# Fitting an antibody to a HicA family toxin

How does an antibody grip a surface where charged and greasy side chains lie side by side? Carboxylates need polar partners, while hydrocarbon favors shelter from water. This site, on a type II toxin-antitoxin HicA family toxin from a Chloroflexota bacterium, posed both demands.

Target sequence: MPRRPRVTGRKVAKVLEKAGFILSRTRGSHHIYRHPESGRRVTVPVHRGRIIPPGTLANILRQAGLNWEDFEGLL

Starting antibody Fv: VH: EVQLQESGPGLVQPSQSLSITCTVSGFSLSYYHVHWVRQSPGKGLEWLGVIGASGFTLYNAAFISRLSISKDNSKSQVFFKMNSLQTNDTAIYFCVRGVSLLTPISYWGQGTLVTVSA VL: DVLMTQTPLSLPVSLGDQASISCRSSQTLVSSDGKGYLEWYLQKPGQSPKLLIYKLSNRFSGVPDRFSGSGSGTDFTLKISRVEAADLGVYYCFQFRRLPFTFGGGTKLEIK

Predicted complex (target, then binder):
Amino acid sequence: MPRRPRVTGRKVAKVLEKAGFILSRTRGSHHIYRHPESGRRVTVPVHRGRIIPPGTLANILRQAGLNWEDFEGLL
Amino acid sequence: EVQLQESGPGLVQPSQSLSITCTVSGFSLSYYHVHWVRQSPGKGLEWLGVIGASGFTLYNAAFISRLSISKDNSKSQVFFKMNSLQTNDTAIYFCVRGVSLLTPISYWGQGTLVTVSA
Amino acid sequence: DVLMTQTPLSLPVSLGDQASISCRSSQTLVSSDGKGYLEWYLQKPGQSPKLLIYKLSNRFSGVPDRFSGSGSGTDFTLKISRVEAADLGVYYCFQFRRLPFTFGGGTKLEIK
């Protein structure tokens, strides 16, 4: 599965910021992002050094409206 | 009502630094990205870099050693600084509002001409 | 860097003609789901560039429907179905798939 990179929640959060998402609130390790124009809401678990499970990453991208090529291009 | 306006020095001597201020209105720098683009006769339009809503910066690798972008959200201002100017840096410099790197450019400032001449 | 090549460099037309402007990229600008990372701009004399077409084929707000964008892979076209005087100027394609973002060299649309 060469199209599913292994990334931390922090890296995912940086990709969301590049895609126009704004950190809206933090609940423990869960960082909640909103996109100011689309209204999309995405929750990212951020644990220092921990790789996000592949299924969780796929769900985050779906919630953000990002395809895998968008994600890889913004890493 | 979205507006961006560049204010720069006009004339700069070689080896000096360039500072340009982009003043924005009609939107918040907390929610939008501001890109910098220049236009010169020799190289046409060149993307220079971006400061994002969160404050992240990305620079074109050709300029990264001498370019710095910063902002003050409360003043609605973005600051562009480029060091070690040479005559081929003569160009019109624009600040440009974008939503994201995936929808990067929608509203341009009017541009400010910077001439690098001894 | 992604090289963007526009043809022709100059396009003389009569008012009312159809105009077609080509942009070719050194790398694909279209993702596997069909999303395109290409925009078209018009710069009129003395003005800043203005967005015409985003994401390959979507007209920006206020852009007349005589403008259309199309293309796939590395080959992209902007068409103007009936050129008006207000359409004269320099057209640029722009890619935002790969950093650094890059522009084409421009196509000047001018009256014969």

Binder residues are prefixed HC (heavy chain) or LC (light chain), and unprefixed residues belong to the target. Numbering is sequential along each chain. All structures and binding outcomes here were computed, not measured.

Initially, the HC loops faced helical E17, K18 and A19, strand residue I22 and loop residue E37. HC CDR-H3 also reached helical D70 and L74, while LC CDR-L1 met N67, E69 and D70. Each round modified the incumbent, the best design up to then.

## 1. HC L101→D

HC L101, in CDR-H3, packed against K18 and L74 and made a backbone-to-backbone hydrogen bond with K18. The aspartate variant was classed as sharply lowering predicted affinity and was dropped. No reliable binding pose emerged. Despite the nearby lysine, a carboxylate probably suited this hydrocarbon contact poorly.

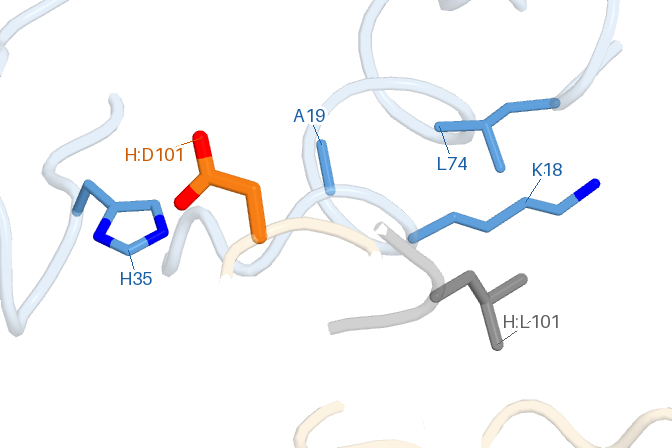
HC L101→D is overlaid on the earlier pose near K18, A19 and L74, with the old side chain gray, the new one orange and target residues blue. Only one of the repeated predictions is pictured each time, with dashes for its possible hydrogen bonds; the text goes by what most predictions agree on, which may be fewer bonds.

## 2. HC Y31→I

HC Y31, in CDR-H1, rested on I22. Isoleucine seemed favorable to predicted binding, and this variant became the incumbent. HC I31 packed against P36 instead, suggesting that a compact aliphatic group fitted the proline ring well.

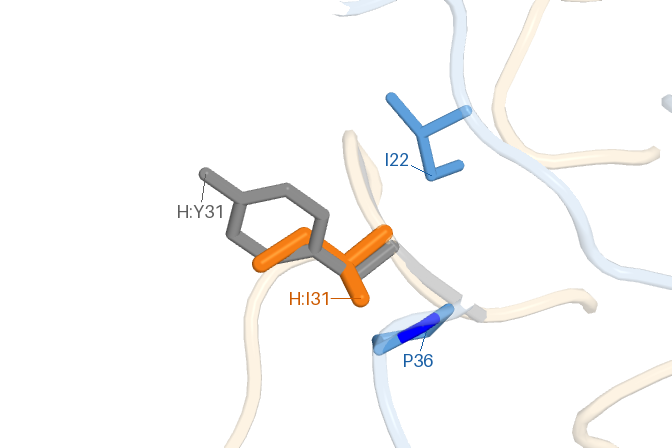
HC Y31→I is shown with target I22 and P36.

## 3. HC Y32→I

HC Y32, also in CDR-H1, hydrogen-bonded to E37. The expectation was that isoleucine greatly weakened binding, so tyrosine stayed. HC I32 found no lasting partner, and packing of HC H33 on K18 and LC S31 on E69 disappeared. Isoleucine has no side-chain donor for a carboxylate, which likely contributed.

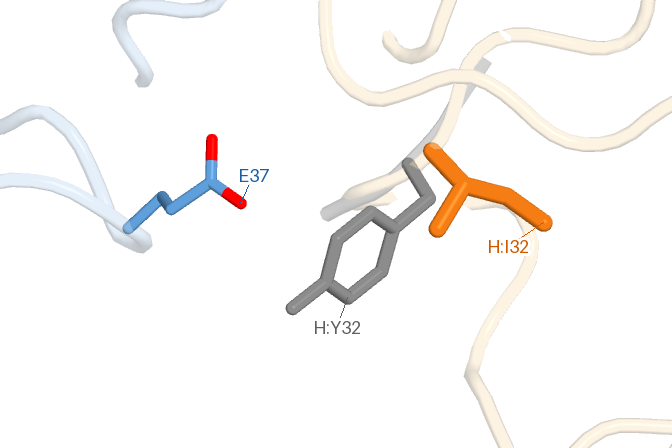
HC Y32→I is shown with target E37.

## 4. HC L102→V

HC L102, in CDR-H3, lay against D70 and L74. Valine amounted to a downgrade in predicted binding and was set aside. It kept both partners and added A19, while LC Y37 gained a hydrogen bond to N67 and packing on D70. These gains did not explain the decline; perhaps the shorter, β-branched side chain fitted less snugly.

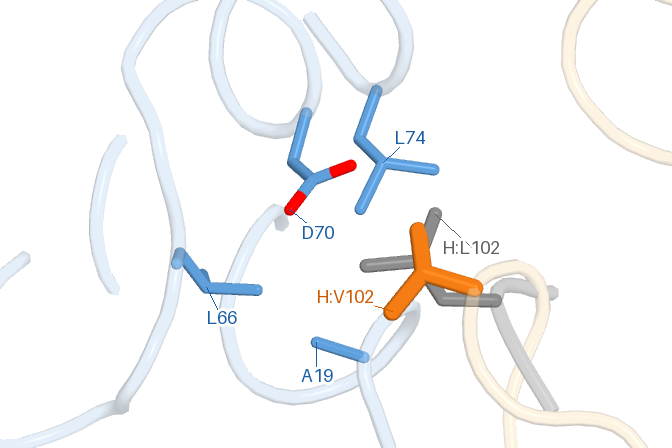
HC L102→V is shown with target A19, L66, D70 and L74.

## 5. HC L102→W, LC S32→G and LC Y37→E

HC L102 contacted D70 and L74. In CDR-L1, LC S32 hydrogen-bonded to E69 through backbone and side chain, and LC Y37 hydrogen-bonded to D70. As modeled, the three substitutions severely impaired binding and were discarded. The complex could not be placed with confidence. Tryptophan's bulk, the lost serine hydroxyl and a new acid near D70 were all plausible, inseparable causes.

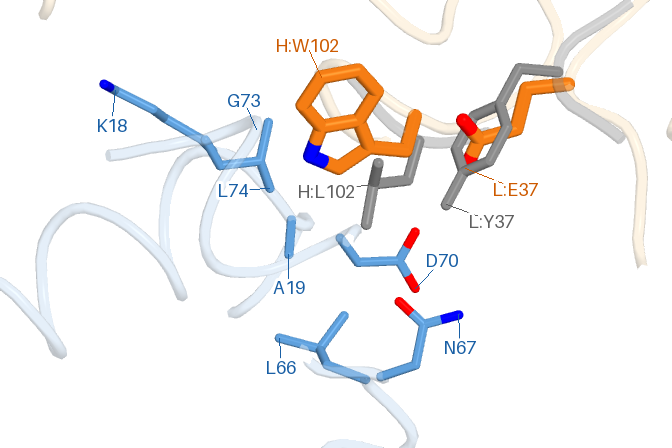
HC L102→W and LC Y37→E are overlaid on the earlier pose near L66, N67, D70 and L74.

## 6. HC L102→M, LC S31→G and LC Y37→K

HC L102 packed on D70 and L74, LC S31 touched E69, and LC Y37 hydrogen-bonded to D70. The computed interface was far worse than the incumbent's, which stood.

The pose shifted. HC M102 met A19, L66 and D70 but left L74, and LC G31 had no stable contact. LC K37 formed a salt bridge with D70, while LC K35 lost its own and LC D33 released N67. The new charge pair apparently could not offset the wider disruption.

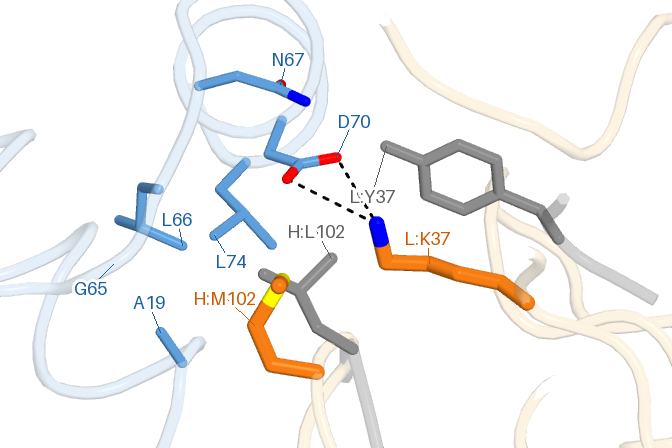
HC L102→M and LC Y37→K are shown with target A19, L66, N67, D70 and L74.

## 7. HC S54→T, HC L101→I and LC S31→D

HC S54, in CDR-H2, hydrogen-bonded to E17, HC L101 held K18 and L74, and LC S31 lay against E69. This variant was classed as strongly lowering predicted affinity and went no further. It yielded no dependable pose. Either new β-branch might have crowded its surroundings, or the aspartate might have repelled E69.

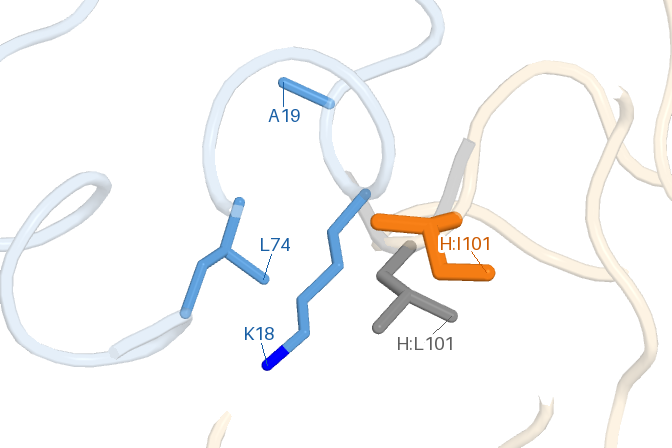
HC L101→I is overlaid on the earlier pose near K18, A19 and L74.

## 8. HC Y32→R

HC Y32 supplied a hydrogen bond to E37. Arginine seemed highly unfavorable to predicted binding and was rejected. It did form a salt bridge with E37, although HC H33 stopped packing on K18. Together with the isoleucine result, this suggested that the position needed tyrosine's combination of rigid ring and donor.

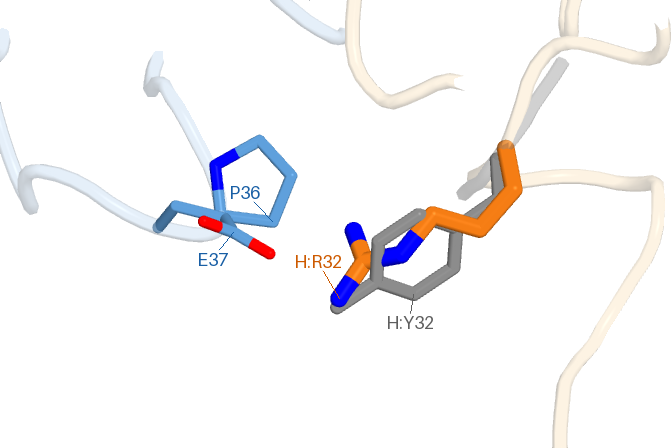
HC Y32→R is shown with target P36 and E37.

## 9. HC L102→Y, LC S31→W and LC R97→I

HC L102 touched D70 and L74, LC S31 touched E69, and LC R97, in CDR-L3, formed a salt bridge with E69. The prediction was that this combination weakened binding drastically, so the incumbent remained. No convincing pose was found. Two added aromatic rings may have caused crowding, and isoleucine could not pair with E69, but no single cause was isolated.

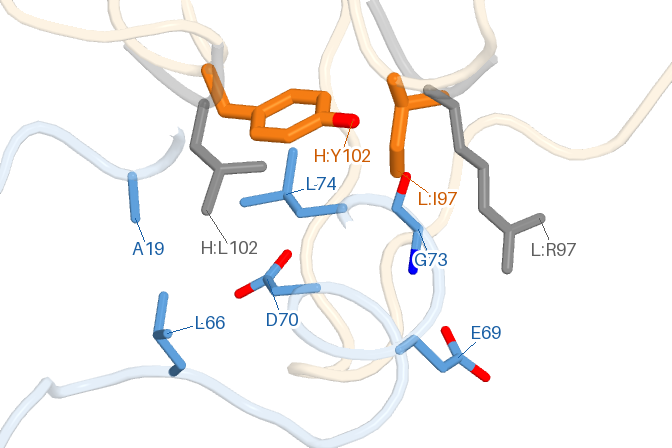
HC L102→Y and LC R97→I are overlaid on the earlier pose near L66, E69, D70 and L74.

## 10. HC S100→G

HC S100, in CDR-H3, sat against A19. Glycine counted as an upgrade to predicted binding and entered the incumbent. It only grazed K18, A19 and G20, and LC S31 lost its packing on E69, so contacts did not explain the gain. Removing the side chain may have let the loop settle more comfortably against the helix.

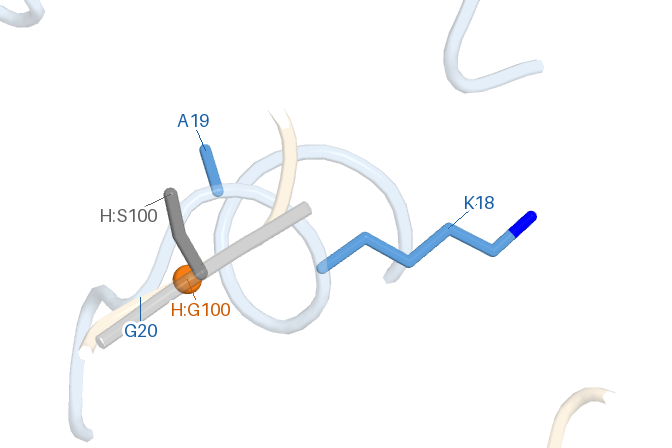
HC S100→G is shown with target K18, A19 and G20.

## 11. LC F101→Y

LC F101, in CDR-L3, had no persistent target contact. In the model, tyrosine appeared to leave binding about the same, and phenylalanine was retained. The added hydroxyl found no target partner, which probably explained the indifference.

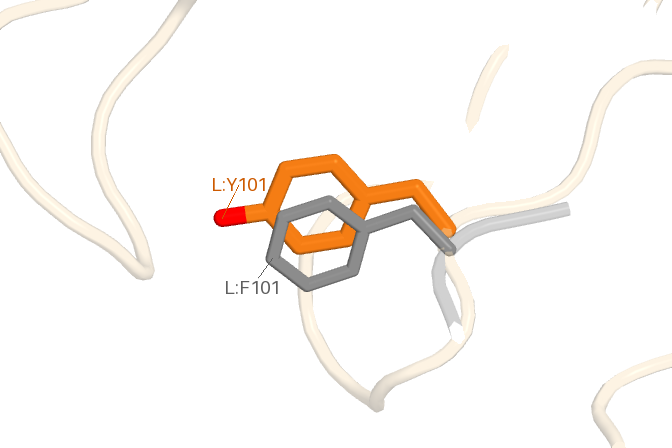
LC F101→Y is shown with no target residue close enough to draw.

## 12. HC L101→E

HC L101 still packed on K18 and L74 and shared a backbone hydrogen bond with K18. With glutamate, the computed interface was much worse than the incumbent's, and leucine stayed. As with aspartate, the pose was unresolved. Extra reach gave no rescue, suggesting that negative charge in place of hydrocarbon was the problem.

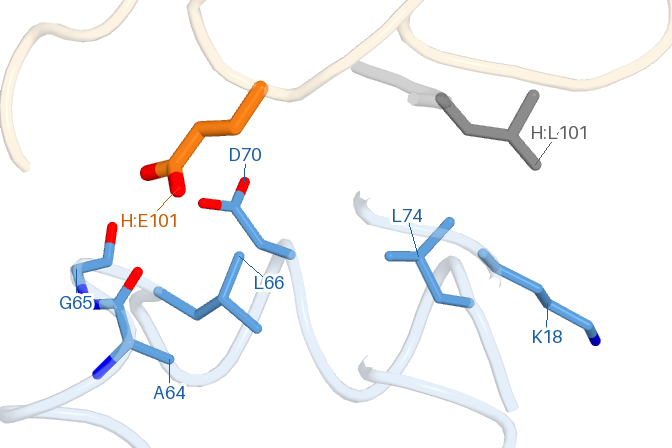
HC L101→E is overlaid on the earlier pose near K18, L66, D70 and L74.

## 13. HC I31→E

HC I31 rested on P36. The glutamate variant was classed as lowering predicted affinity and was not kept. HC E31 merely brushed I22 and P36, nonpolar side chains that presumably offered little compensation for taking a carboxylate out of water.

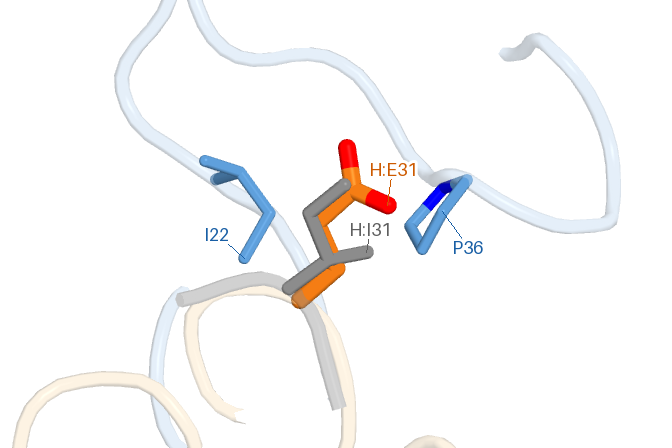
HC I31→E is shown with target I22 and P36.

## 14. HC I105→P

HC I105, in CDR-H3, made no sustained target contact. Proline seemed essentially inconsequential for predicted binding, and the incumbent was unchanged. It also stayed clear of the target, and the loop apparently tolerated its backbone constraint.

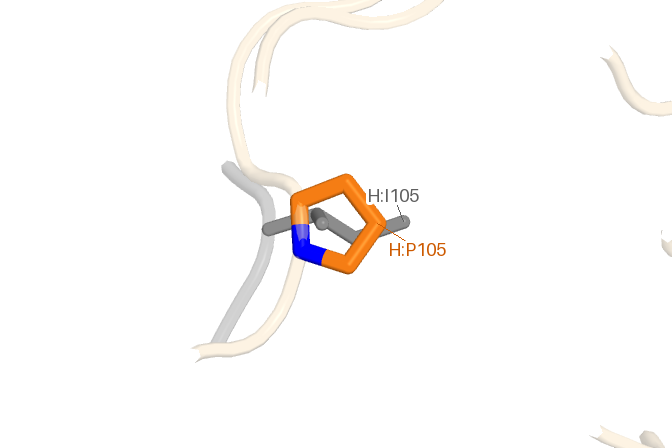
HC I105→P is shown with no target residue within drawing range.

## 15. HC I105→P, LC K35→N and LC F96→N

Neither HC I105 nor LC F96, in CDR-L3, steadily touched the target. LC K35, in CDR-L1, hydrogen-bonded to the G65 backbone and formed a salt bridge with D70. The expectation was that this trio strengthened binding, and all three substitutions were carried forward.

HC P105 and LC N96 remained out of contact, and LC N35 only skimmed N67 and D70. New packing joined HC F56 to E17, LC S31 to E69 and LC Y37 to D70, while HC H33 left K18. Closer seating may have outweighed the lost salt bridge. Proline alone had been neutral, which pointed toward the LC changes or the combination, without singling out either asparagine.

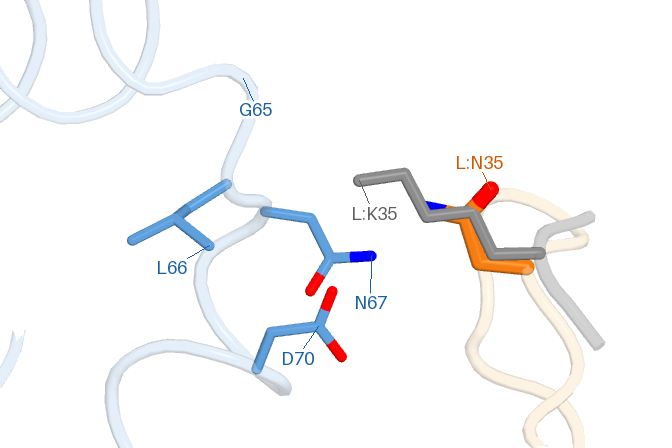
LC K35→N is shown with target G65, L66, N67 and D70.

## 16. HC I31→V

HC I31 packed against P36. Valine was a roughly neutral substitution for predicted binding, so isoleucine remained. HC V31 touched both I22 and P36. Elsewhere, HC Y32 gained packing on E37, HC S54 gained packing on E17, and HC H33 hydrogen-bonded to the E17 backbone. These additions brought no clear advantage; either compact aliphatic residue seemed adequate.

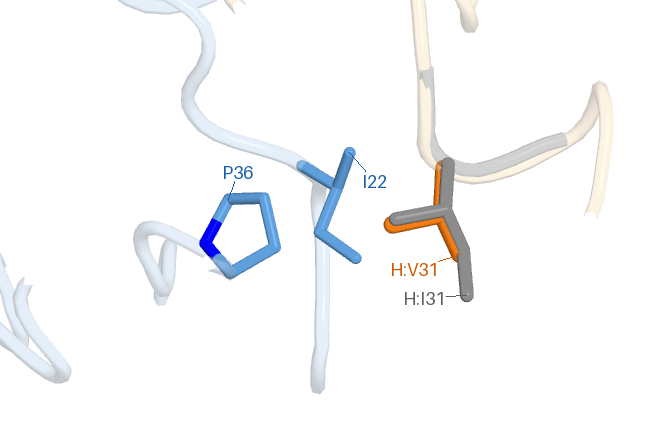
HC I31→V is shown with target I22 and P36.

## 17. HC I31→Y, HC R97→K and HC L101→Y

HC I31 contacted P36, HC R97 in CDR-H3 lightly touched E37, and HC L101 engaged K18 and L74. The modeled combination appeared to impair binding severely and was abandoned. No trustworthy pose resulted. Tyrosine at HC 31 had allowed a pose in the starting design, so suspicion fell more on the other changes, perhaps on a ring too bulky for HC 101.

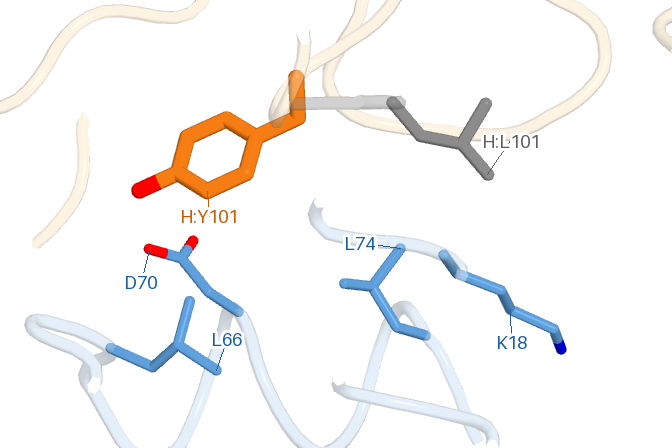
HC L101→Y is overlaid on the earlier pose near K18, L66, D70 and L74.

## What this target wants

The best design came from round 15 and carried HC Y31→I, HC S100→G, HC I105→P, LC K35→N and LC F96→N. Its interface was confidently modeled, and its predicted binding was far better than at the start.

Final sequences: VH: EVQLQESGPGLVQPSQSLSITCTVSGFSLSIYHVHWVRQSPGKGLEWLGVIGASGFTLYNAAFISRLSISKDNSKSQVFFKMNSLQTNDTAIYFCVRGVGLLTPPSYWGQGTLVTVSA VL: DVLMTQTPLSLPVSLGDQASISCRSSQTLVSSDGNGYLEWYLQKPGQSPKLLIYKLSNRFSGVPDRFSGSGSGTDFTLKISRVEAADLGVYYCFQNRRLPFTFGGGTKLEIK

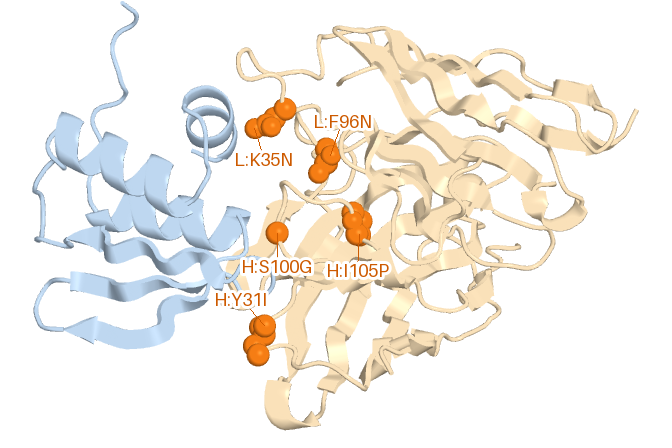
The final complex is shown with the target pale blue, the binder pale orange and side chains that differ from the start as orange spheres.

The predictions favored leucines at HC 101 and HC 102, covering K18, L74 and D70, with the HC 101 backbone bonded to K18. Beside them, glycine was preferred to serine at HC 100. P36 was best served by isoleucine or valine at HC 31, and E37 by tyrosine at HC 32.

Polar partners completed the modeled interface: HC S54 for E17, LC S32 and LC R97 for E69, LC D33 for N67, and LC Y37 for D70. HC F56 added packing on E17 and K18, HC V99 on E37, and LC S31 on E69. None of these was substituted alone, so their individual importance remained uncertain.

The predictions argued against acids at HC 31 and HC 101, shortening HC L102 to valine, and replacing HC Y32. Bulky rings at HC 101 or HC 102 were suspect, though tried only in combinations. They also cautioned against chasing charge pairs: variants that gained a salt bridge fared much worse, while the best design had given one up.